# Interface edits in a minibinder against a pyridoxamine 5'-phosphate oxidase family protein

The target is a pyridoxamine 5'-phosphate oxidase family protein from Acidobacteriota.

Target sequence: MLNVEDMSLEEMQRFLEHIGFGHLGCSRDDHPYVVPIYYAYYRESIYFFTTEGLKTECLAANSKVCLQVEHVDDTHHWKSVIVRGEAERLTRPETIEHAFSIIFKQYQTLMPPLSRTTVGGMERGNRIAFYRISPTGITGRKTIG

Starting binder sequence: MSESLKKYYRKLERFAEKAKKSGNKELYGWLYVLVQLVADEIDDDDDDDDEDVEDVRSYVDAAKKLIRKNQ

Predicted complex (target, then binder):
Amino acid sequence: MLNVEDMSLEEMQRFLEHIGFGHLGCSRDDHPYVVPIYYAYYRESIYFFTTEGLKTECLAANSKVCLQVEHVDDTHHWKSVIVRGEAERLTRPETIEHAFSIIFKQYQTLMPPLSRTTVGGMERGNRIAFYRISPTGITGRKTIG
Amino acid sequence: MSESLKKYYRKLERFAEKAKKSGNKELYGWLYVLVQLVADEIDDDDDDDDEDVEDVRSYVDAAKKLIRKNQ
């Protein structure tokens, strides 16, 4: 029989630090939108970057978000943490560089998740947006056994 | 103004190209994020003063740090 218990705050924080990949929920006009993101958890804040598109338009319209992070071995062995918070776009270069360094430190051995296209004979990506999520609530559950 | 930012753009591009030629695909990718951040600043630059160069200096310093850590 599957039993599920709440995670402690310390467990949830360690889990968030370790995983670094999850699904960001946002909304505009009561329409939900969920996308995968790579993130870094640092000093109780979440940092990520993305290219401009529908998700950045949603975040500009409504800063309230959730981030779901999980580890699933199988249907009987999993952990799931949900962070609710406010997403703020970072605009100052020093703040952006700080977020960049936090994210890079976690992912330096992987390719950054950006797509690029050629424009006018030069390779260019869509504009990059850096965000910080300030948590307003964190909940987590895990299987026992 | 725009010319000053373009100098930093080209400098970062040279860093990224060096990583690409050395076969370090991850370093190339992360340096390219910094290249794109400077390109975004060039697109946002709507005046002709050189003070905007200070805004992107942190990206150049970050690139130098990345290169040192991977060499």

All structures and binding changes are computed predictions for each variant, not measurements.

## The binding face of binder helix 2

In trial 1, E26D+D40E is predicted to be detrimental to binding relative to the starting design, which is kept. Binder Glu26 lies against target loop residues Thr109 and Leu110, whereas the shorter Asp26 meets target Pro112 instead. Binder Glu40, like Asp40, rests on target Arg127 and hydrogen-bonds to the backbone of target Ile128. Binder Tyr59 also loses contact with target Ile96. Both edits preserve charge, so side-chain reach is the likelier cause.

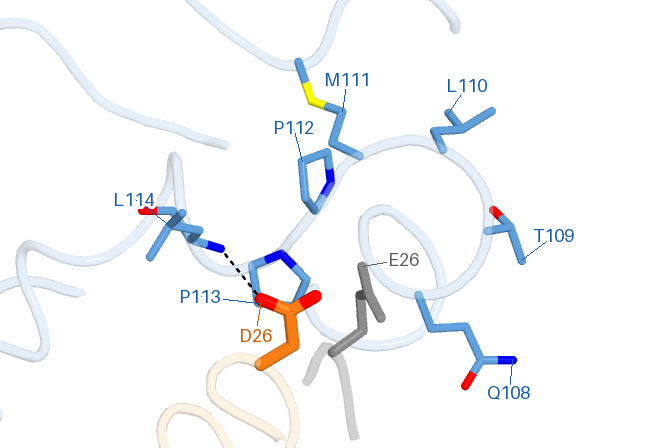
Binder edit E26D, with the old side chain in gray, the new one in orange and target residues Gln108 to Leu114 in blue. The close-ups each come from a single predicted structure, whose polar contacts are dashed; only those that persist from model to model count as bonds in the text.

In trial 2, the Q36N+L66S variant is predicted to associate far less readily than the starting design. Binder Gln36 originally hydrogen-bonds to the backbone of target Gly125 and touches target Ile128, while binder Leu66, on helix 3, covers target Phe100 and Phe104. The variant cannot be placed reliably on the target. A shorter amide and the loss of a hydrophobic side chain could each contribute.

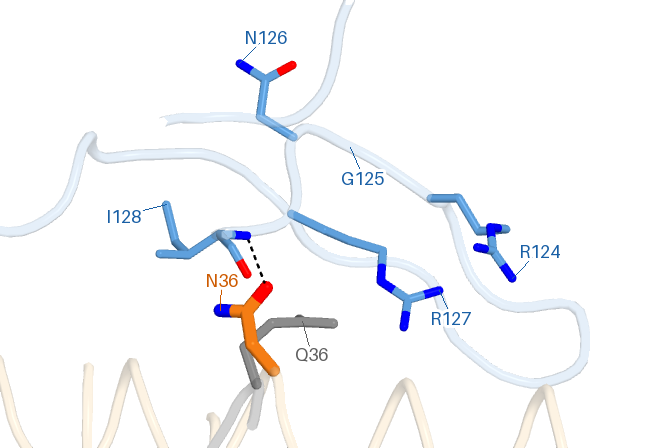
Binder edit Q36N beside target residues Arg124 to Ile128.

In trial 3, V33P+D43I+L66M is a large predicted loss for binding. Binder Val33 sits among target Phe49, Phe100, Pro112, Leu114, Ile128 and Phe130, whereas binder Asp43 only grazes target Arg124 and Arg127. No reliable bound arrangement emerges for the variant. Proline may distort helix 2 at this hydrophobic site, but its effect cannot be separated from removing the charge at position 43 or introducing a more flexible side chain at 66.

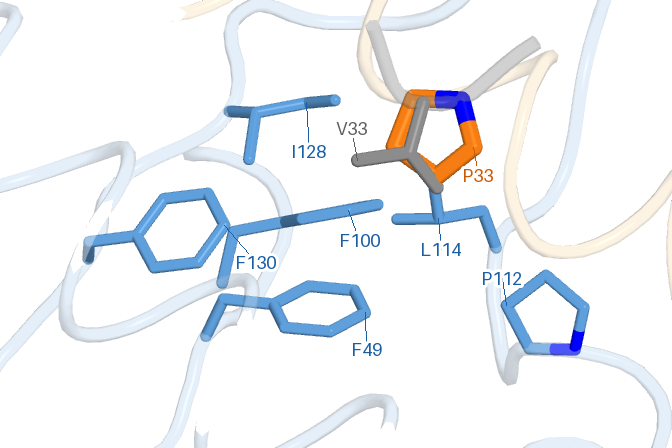
Binder edit V33P, overlaid on the earlier design's pose, among target Phe49, Phe100, Pro112, Leu114, Ile128 and Phe130.

When G29Y+L37V is introduced in trial 4, predicted binding declines sharply, and the starting design remains the best so far. Binder Gly29 lies just within reach of target Pro112, and binder Leu37 contacts target Ile96 and Phe130. Tyrosine may crowd the target loop and valine may be too short to replace leucine, although the variant's position is too uncertain to confirm either idea.

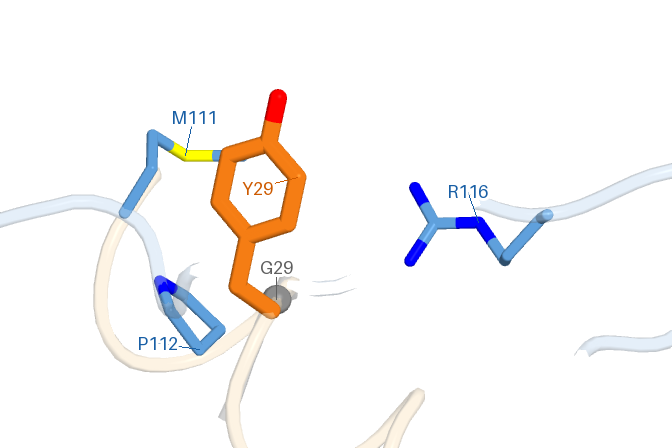
Binder edit G29Y, overlaid on the earlier design's pose, near target Met111, Pro112 and Arg116.

## The target helix and its aromatic patch

In trial 5, D40Q+S58W improves predicted affinity, and both edits are carried forward. Binder Gln40 preserves the contact with target Arg127 and the hydrogen bond to the target Ile128 backbone. Binder Ser58 reaches only target Glu97, whereas Trp58 spreads across Pro93, Glu94 and Glu97 of the target helix. The broader coverage by the indole ring is a plausible source of the gain, though neither edit is tested alone.

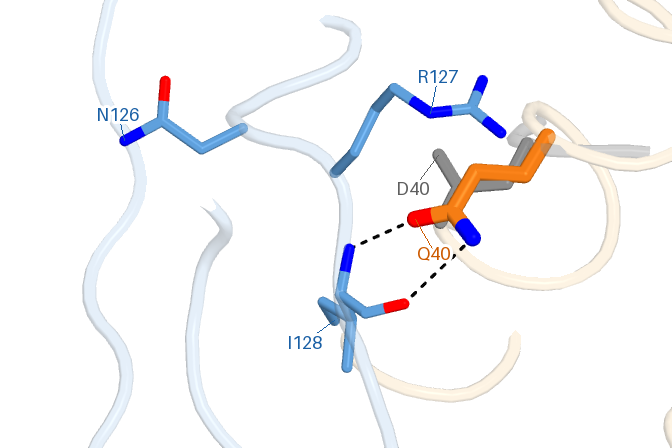
Binder edit D40Q beside target Asn126, Arg127 and Ile128.

Applied to this new best design in trial 6, V33L+K69A is predicted to be strongly detrimental. Binder Leu33 retains target Phe49, Phe100, Leu114 and Ile128 as neighbors but loses target Pro112 and Phe130. Binder Ala69 gives up the hydrogen bond that lysine makes to target Gln108. A poorer hydrophobic fit, the missing polar contact or both may be responsible.

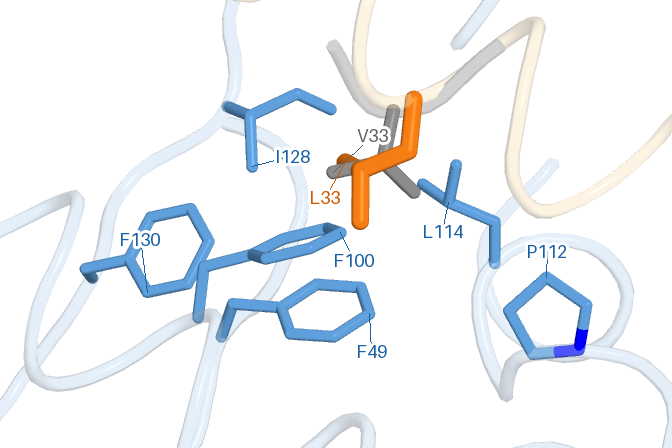
Binder edit V33L among target Phe49, Phe100, Pro112, Leu114, Ile128 and Phe130.

In trial 7, the W30Y+A39W+Y59L variant is expected to associate far less readily than the best design so far. Binder Trp30 contacts target Phe49, Phe100, Ile103, Phe104, Tyr107 and Pro112 and hydrogen-bonds to the target Leu110 backbone. The smaller tyrosine keeps only Phe100 and Phe104 of these partners. Binder Leu59 loses the hold that Tyr59 has on target Pro93 and Ile96, and the binder shifts. Binder Trp39 newly reaches target Met122, Glu123 and Arg124, but this apparently cannot make up for the lost aromatic packing.

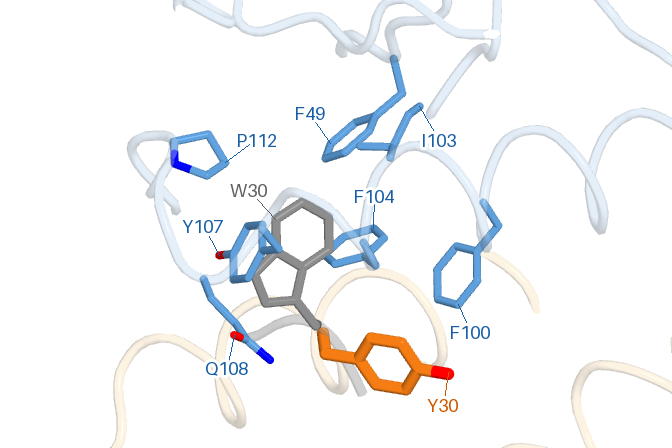
Binder edit W30Y among target Phe49, Phe100, Ile103, Phe104, Tyr107, Gln108 and Pro112.

## The surface around target Ile128

In trial 8, K25V+Q36N is a predicted loss for binding. Binder Val25 settles against target Met111, which Lys25 hardly reaches. Binder Asn36 still touches target Ile128 but lacks the backbone hydrogen bond of Gln36, made to target Asn126 in the best design so far. Asparagine carries the same amide on a shorter stem, which suggests that reach matters here.

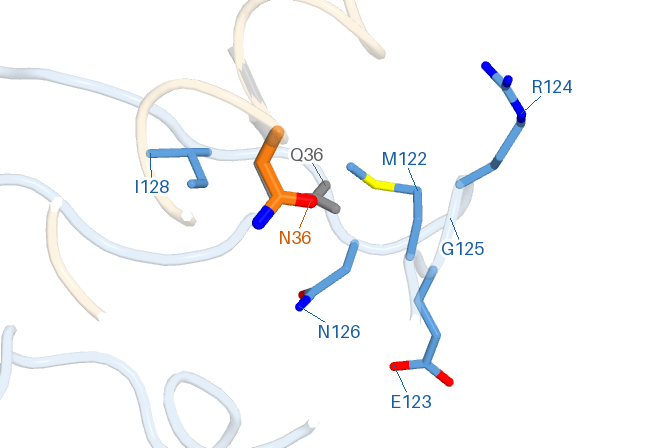
Binder edit Q36N beside target Met122 to Asn126 and Ile128.

When Q40E+W58H is introduced in trial 9, predicted binding declines. Binder Glu40 keeps the interactions with target Arg127 and Ile128, and binder His58 still meets target Pro93, Glu94 and Glu97. Only the contact between binder Ala62 and target Glu97 disappears, so the contacts explain little. Histidine may bury less surface than tryptophan, and any attraction between the new acid and the target arginine is not enough to prevent the decline.

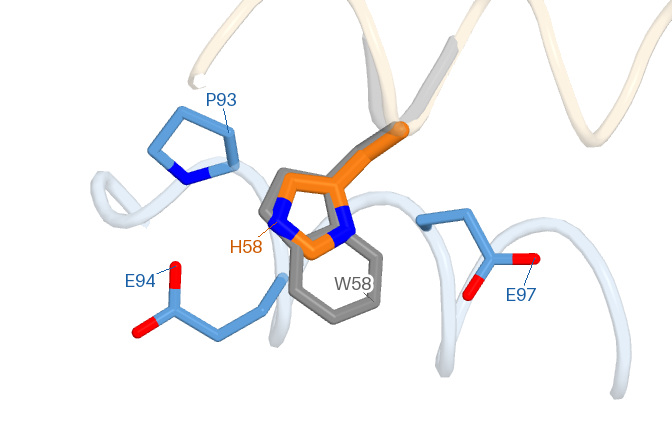
Binder edit W58H against target Pro93, Glu94 and Glu97.

In trial 10, L34Y+Q36V greatly diminishes predicted affinity. Binder Tyr34 contacts target Phe100, as leucine does. Binder Val36 stays against target Ile128, but its side chain cannot hydrogen-bond to target Asn126, and binder Glu26 loses target Leu110. New contacts from binder Leu37 to target Ile128 and from binder Asn70 to target Phe104 do not compensate. The missing hydrogen bond is again a possible cause, as is the added bulk at position 34.

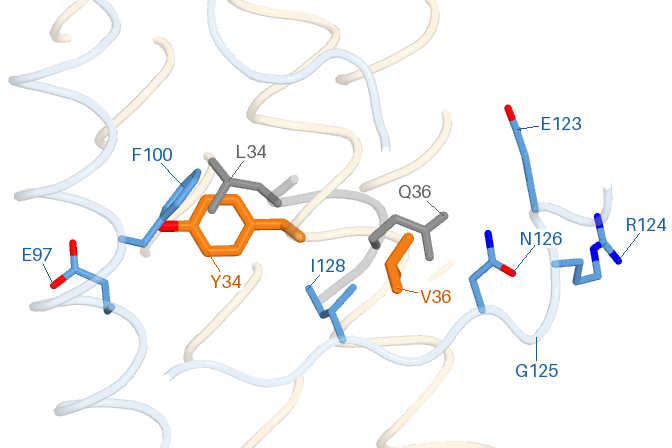
Binder edits L34Y+Q36V with target Glu97, Phe100, Glu123 to Asn126 and Ile128.

In trial 11, L12A+Y32M is predicted to be beneficial, and the variant becomes the best design so far. Binder position 12, on helix 1, has no stable target contact before or after. Binder Tyr32 only brushes target Arg116, and Met32 makes no lasting contact. Elsewhere, binder Val33 loses target Ile128 and binder Trp58 loses target Glu97. These contacts do not explain the gain, which might arise from packing within the binder.

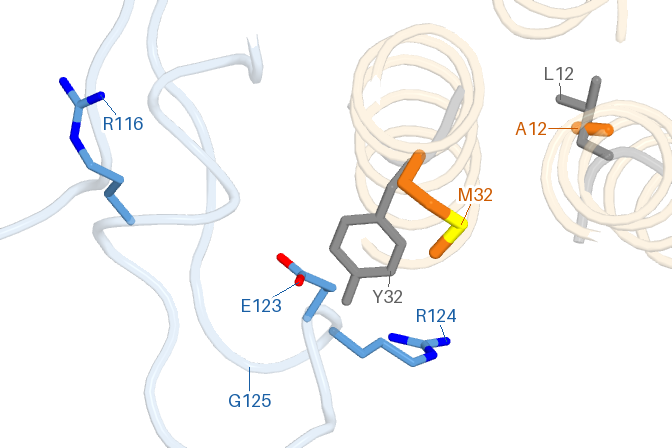
Binder edits L12A+Y32M with target Arg116, Glu123, Arg124 and Gly125.

In trial 12, the K25E+V33L+A39Y variant is predicted to associate less readily than the best design so far. Binder Glu25 comes to rest on target Met111, while Tyr39, like alanine, finds no stable partner. Replacing binder Val33 with leucine keeps target Phe100 and trades target Pro112 for Phe49 and Phe130. Target Glu97 gains binder Trp58 and Tyr59 but loses Ala62. Both Leu33 variants lose target Pro112 and fare worse, hinting that valine's compact shape suits this site.

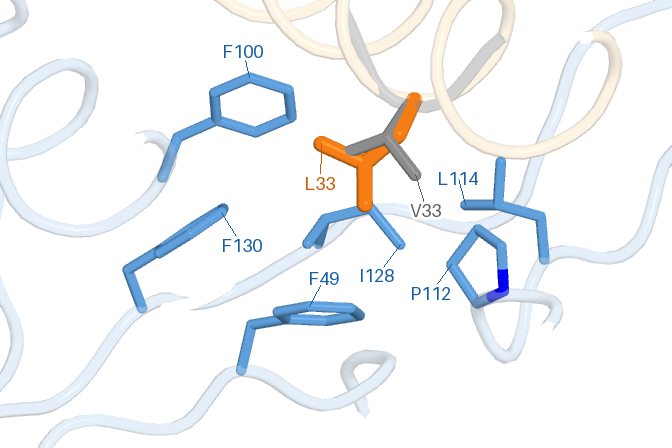
Binder edit V33L with target Phe49, Phe100, Pro112, Leu114, Ile128 and Phe130.

In trial 13, Q36E+L37F is a large predicted loss. Binder Phe37 retains leucine's contacts with target Ile96 and Phe130 and adds target Ile128. Binder Glu36, however, loses the hydrogen bond to target Asn126 and only skims target Arg116, Glu123, Arg124 and Ile128. Glutamate matches glutamine in length but lacks its hydrogen-bond donor, so the amide itself may matter. An effect of the larger Phe37 cannot be excluded.

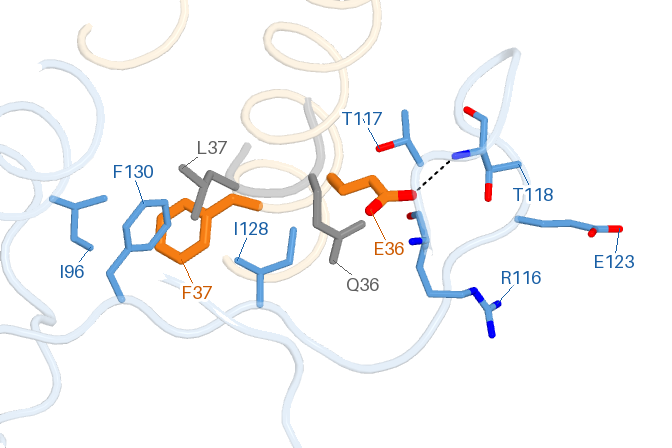
Binder edits Q36E+L37F with target Ile96, Arg116 to Thr118, Glu123, Ile128 and Phe130.

## The rim near target Glu97 and Thr109

When E26P+D43E+A62F is introduced in trial 14, predicted binding improves, and all three edits are carried forward. Binder Pro26 keeps target Thr109 but releases Leu110. It lies near the start of helix 2, where proline is generally easier to accommodate. Lengthening binder Asp43 to glutamate moves its salt bridge from target Arg124 to Arg127. Binder Phe62 keeps alanine's contact with target Glu97 and also reaches target Phe100.

Target Glu97 additionally gains a hydrogen bond from binder Trp58 and a salt bridge with binder Lys65. Binder Val33 regains target Ile128, while binder Leu37 loses target Ile96. Fuller engagement of the target helix may underlie the gain, but no single edit can be credited.

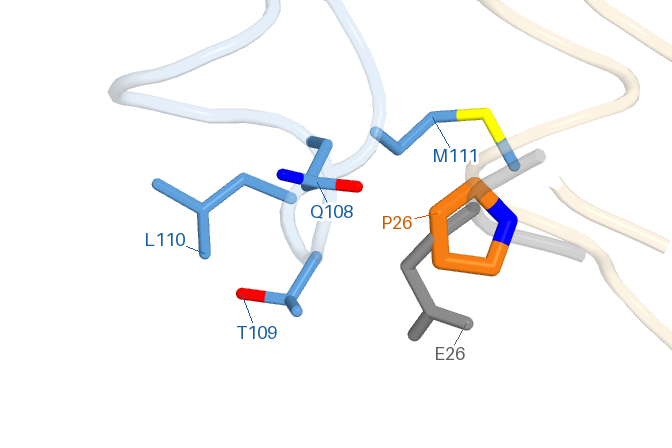
Binder edit E26P beside target Gln108, Thr109, Leu110 and Met111.

In trial 15, Y59F+K65R roughly retains predicted affinity and is not carried forward. Binder Phe59 covers target Pro93 and Ile96 just as tyrosine does, and binder Arg65 preserves lysine's salt bridge with target Glu97. The ring at position 59 therefore seems more important than its hydroxyl.

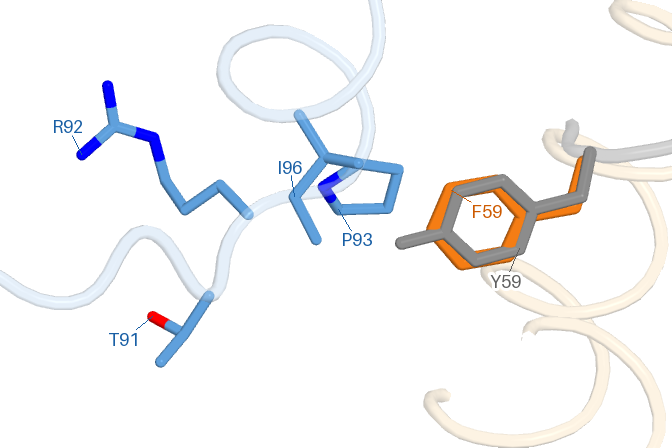
Binder edit Y59F beside target Thr91, Arg92, Pro93 and Ile96.

In trial 16, V56A+K65R is predicted to be about neutral, and the best design so far is unchanged. Neither valine nor alanine at binder position 56 makes sustained contact with the target. Binder Arg65 again pairs with target Glu97, suggesting that either positively charged residue can serve.

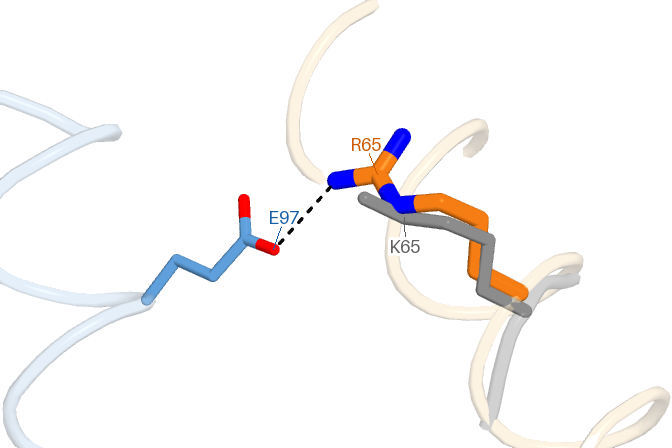
Binder edit K65R beside target Glu97.

In trial 17, the P26W+Q40L variant is predicted to associate far less readily than the best design so far. Binder Trp26 keeps target Thr109 and adds Met111. Binder Leu40 remains against target Arg127 but loses the hydrogen bond to the target Ile128 backbone. Binder Gln36 also loses its packing and hydrogen bond with target Asn126, and binder Val33 loses target Leu114. The extra hydrophobic contact apparently cannot offset the loosening along the target backbone.

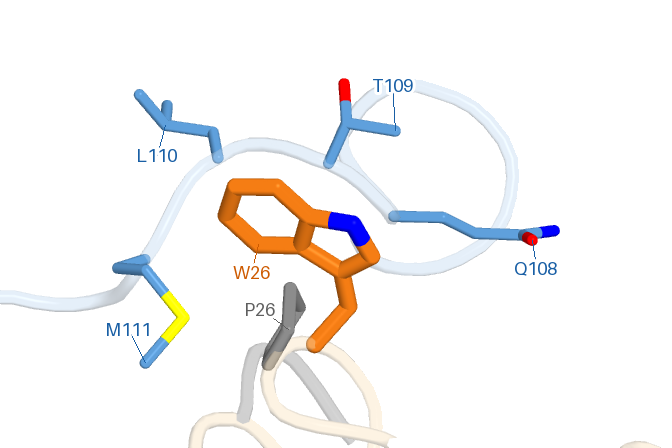
Binder edit P26W beside target Gln108, Thr109, Leu110 and Met111.

## The interface as a whole

The best design overall comes from trial 14. It carries L12A+E26P+Y32M+D40Q+D43E+S58W+A62F, has a confidently modelled interface and is predicted to bind far better than the starting design.

Final binder sequence: MSESLKKYYRKAERFAEKAKKSGNKPLYGWLMVLVQLVAQEIEDDDDDDDEDVEDVRWYVDFAKKLIRKNQ

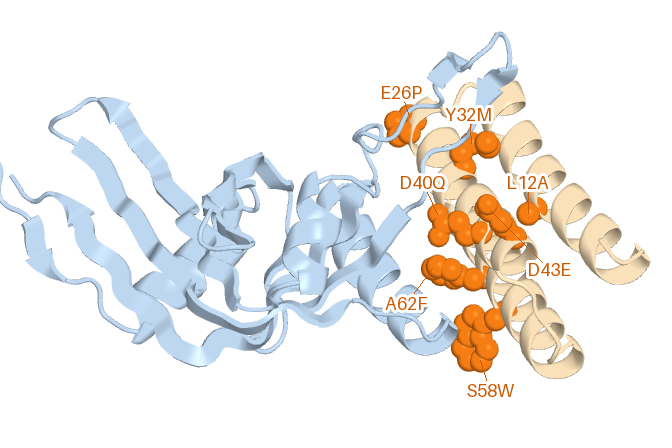
The final complex, with the target in pale blue, the binder in pale orange and side chains that differ from the start as orange spheres.

The predictions favor a hydrophobic center in which binder Trp30 and the compact Val33 fit the patch around target Phe49, Phe100 and Pro112, flanked by binder Leu34, Leu37 and Leu66. Beside it, they favor binder Gln36 and Gln40, which hydrogen-bond to the backbone of target Asn126 and Ile128, with acids at binder positions 43 and 44 pairing with target Arg127. Along the target helix, they favor tryptophan at binder position 58, aromatic rings at 59 and 62, and lysine or arginine at 65 opposite target Glu97.

Because every trial combines edits, these preferences are inferences. On the binder, the predictions argue against proline or leucine at 33, smaller side chains at 30 and 58, a bulky residue at 29, a nonpolar residue at 40, and any of the tested replacements for Gln36.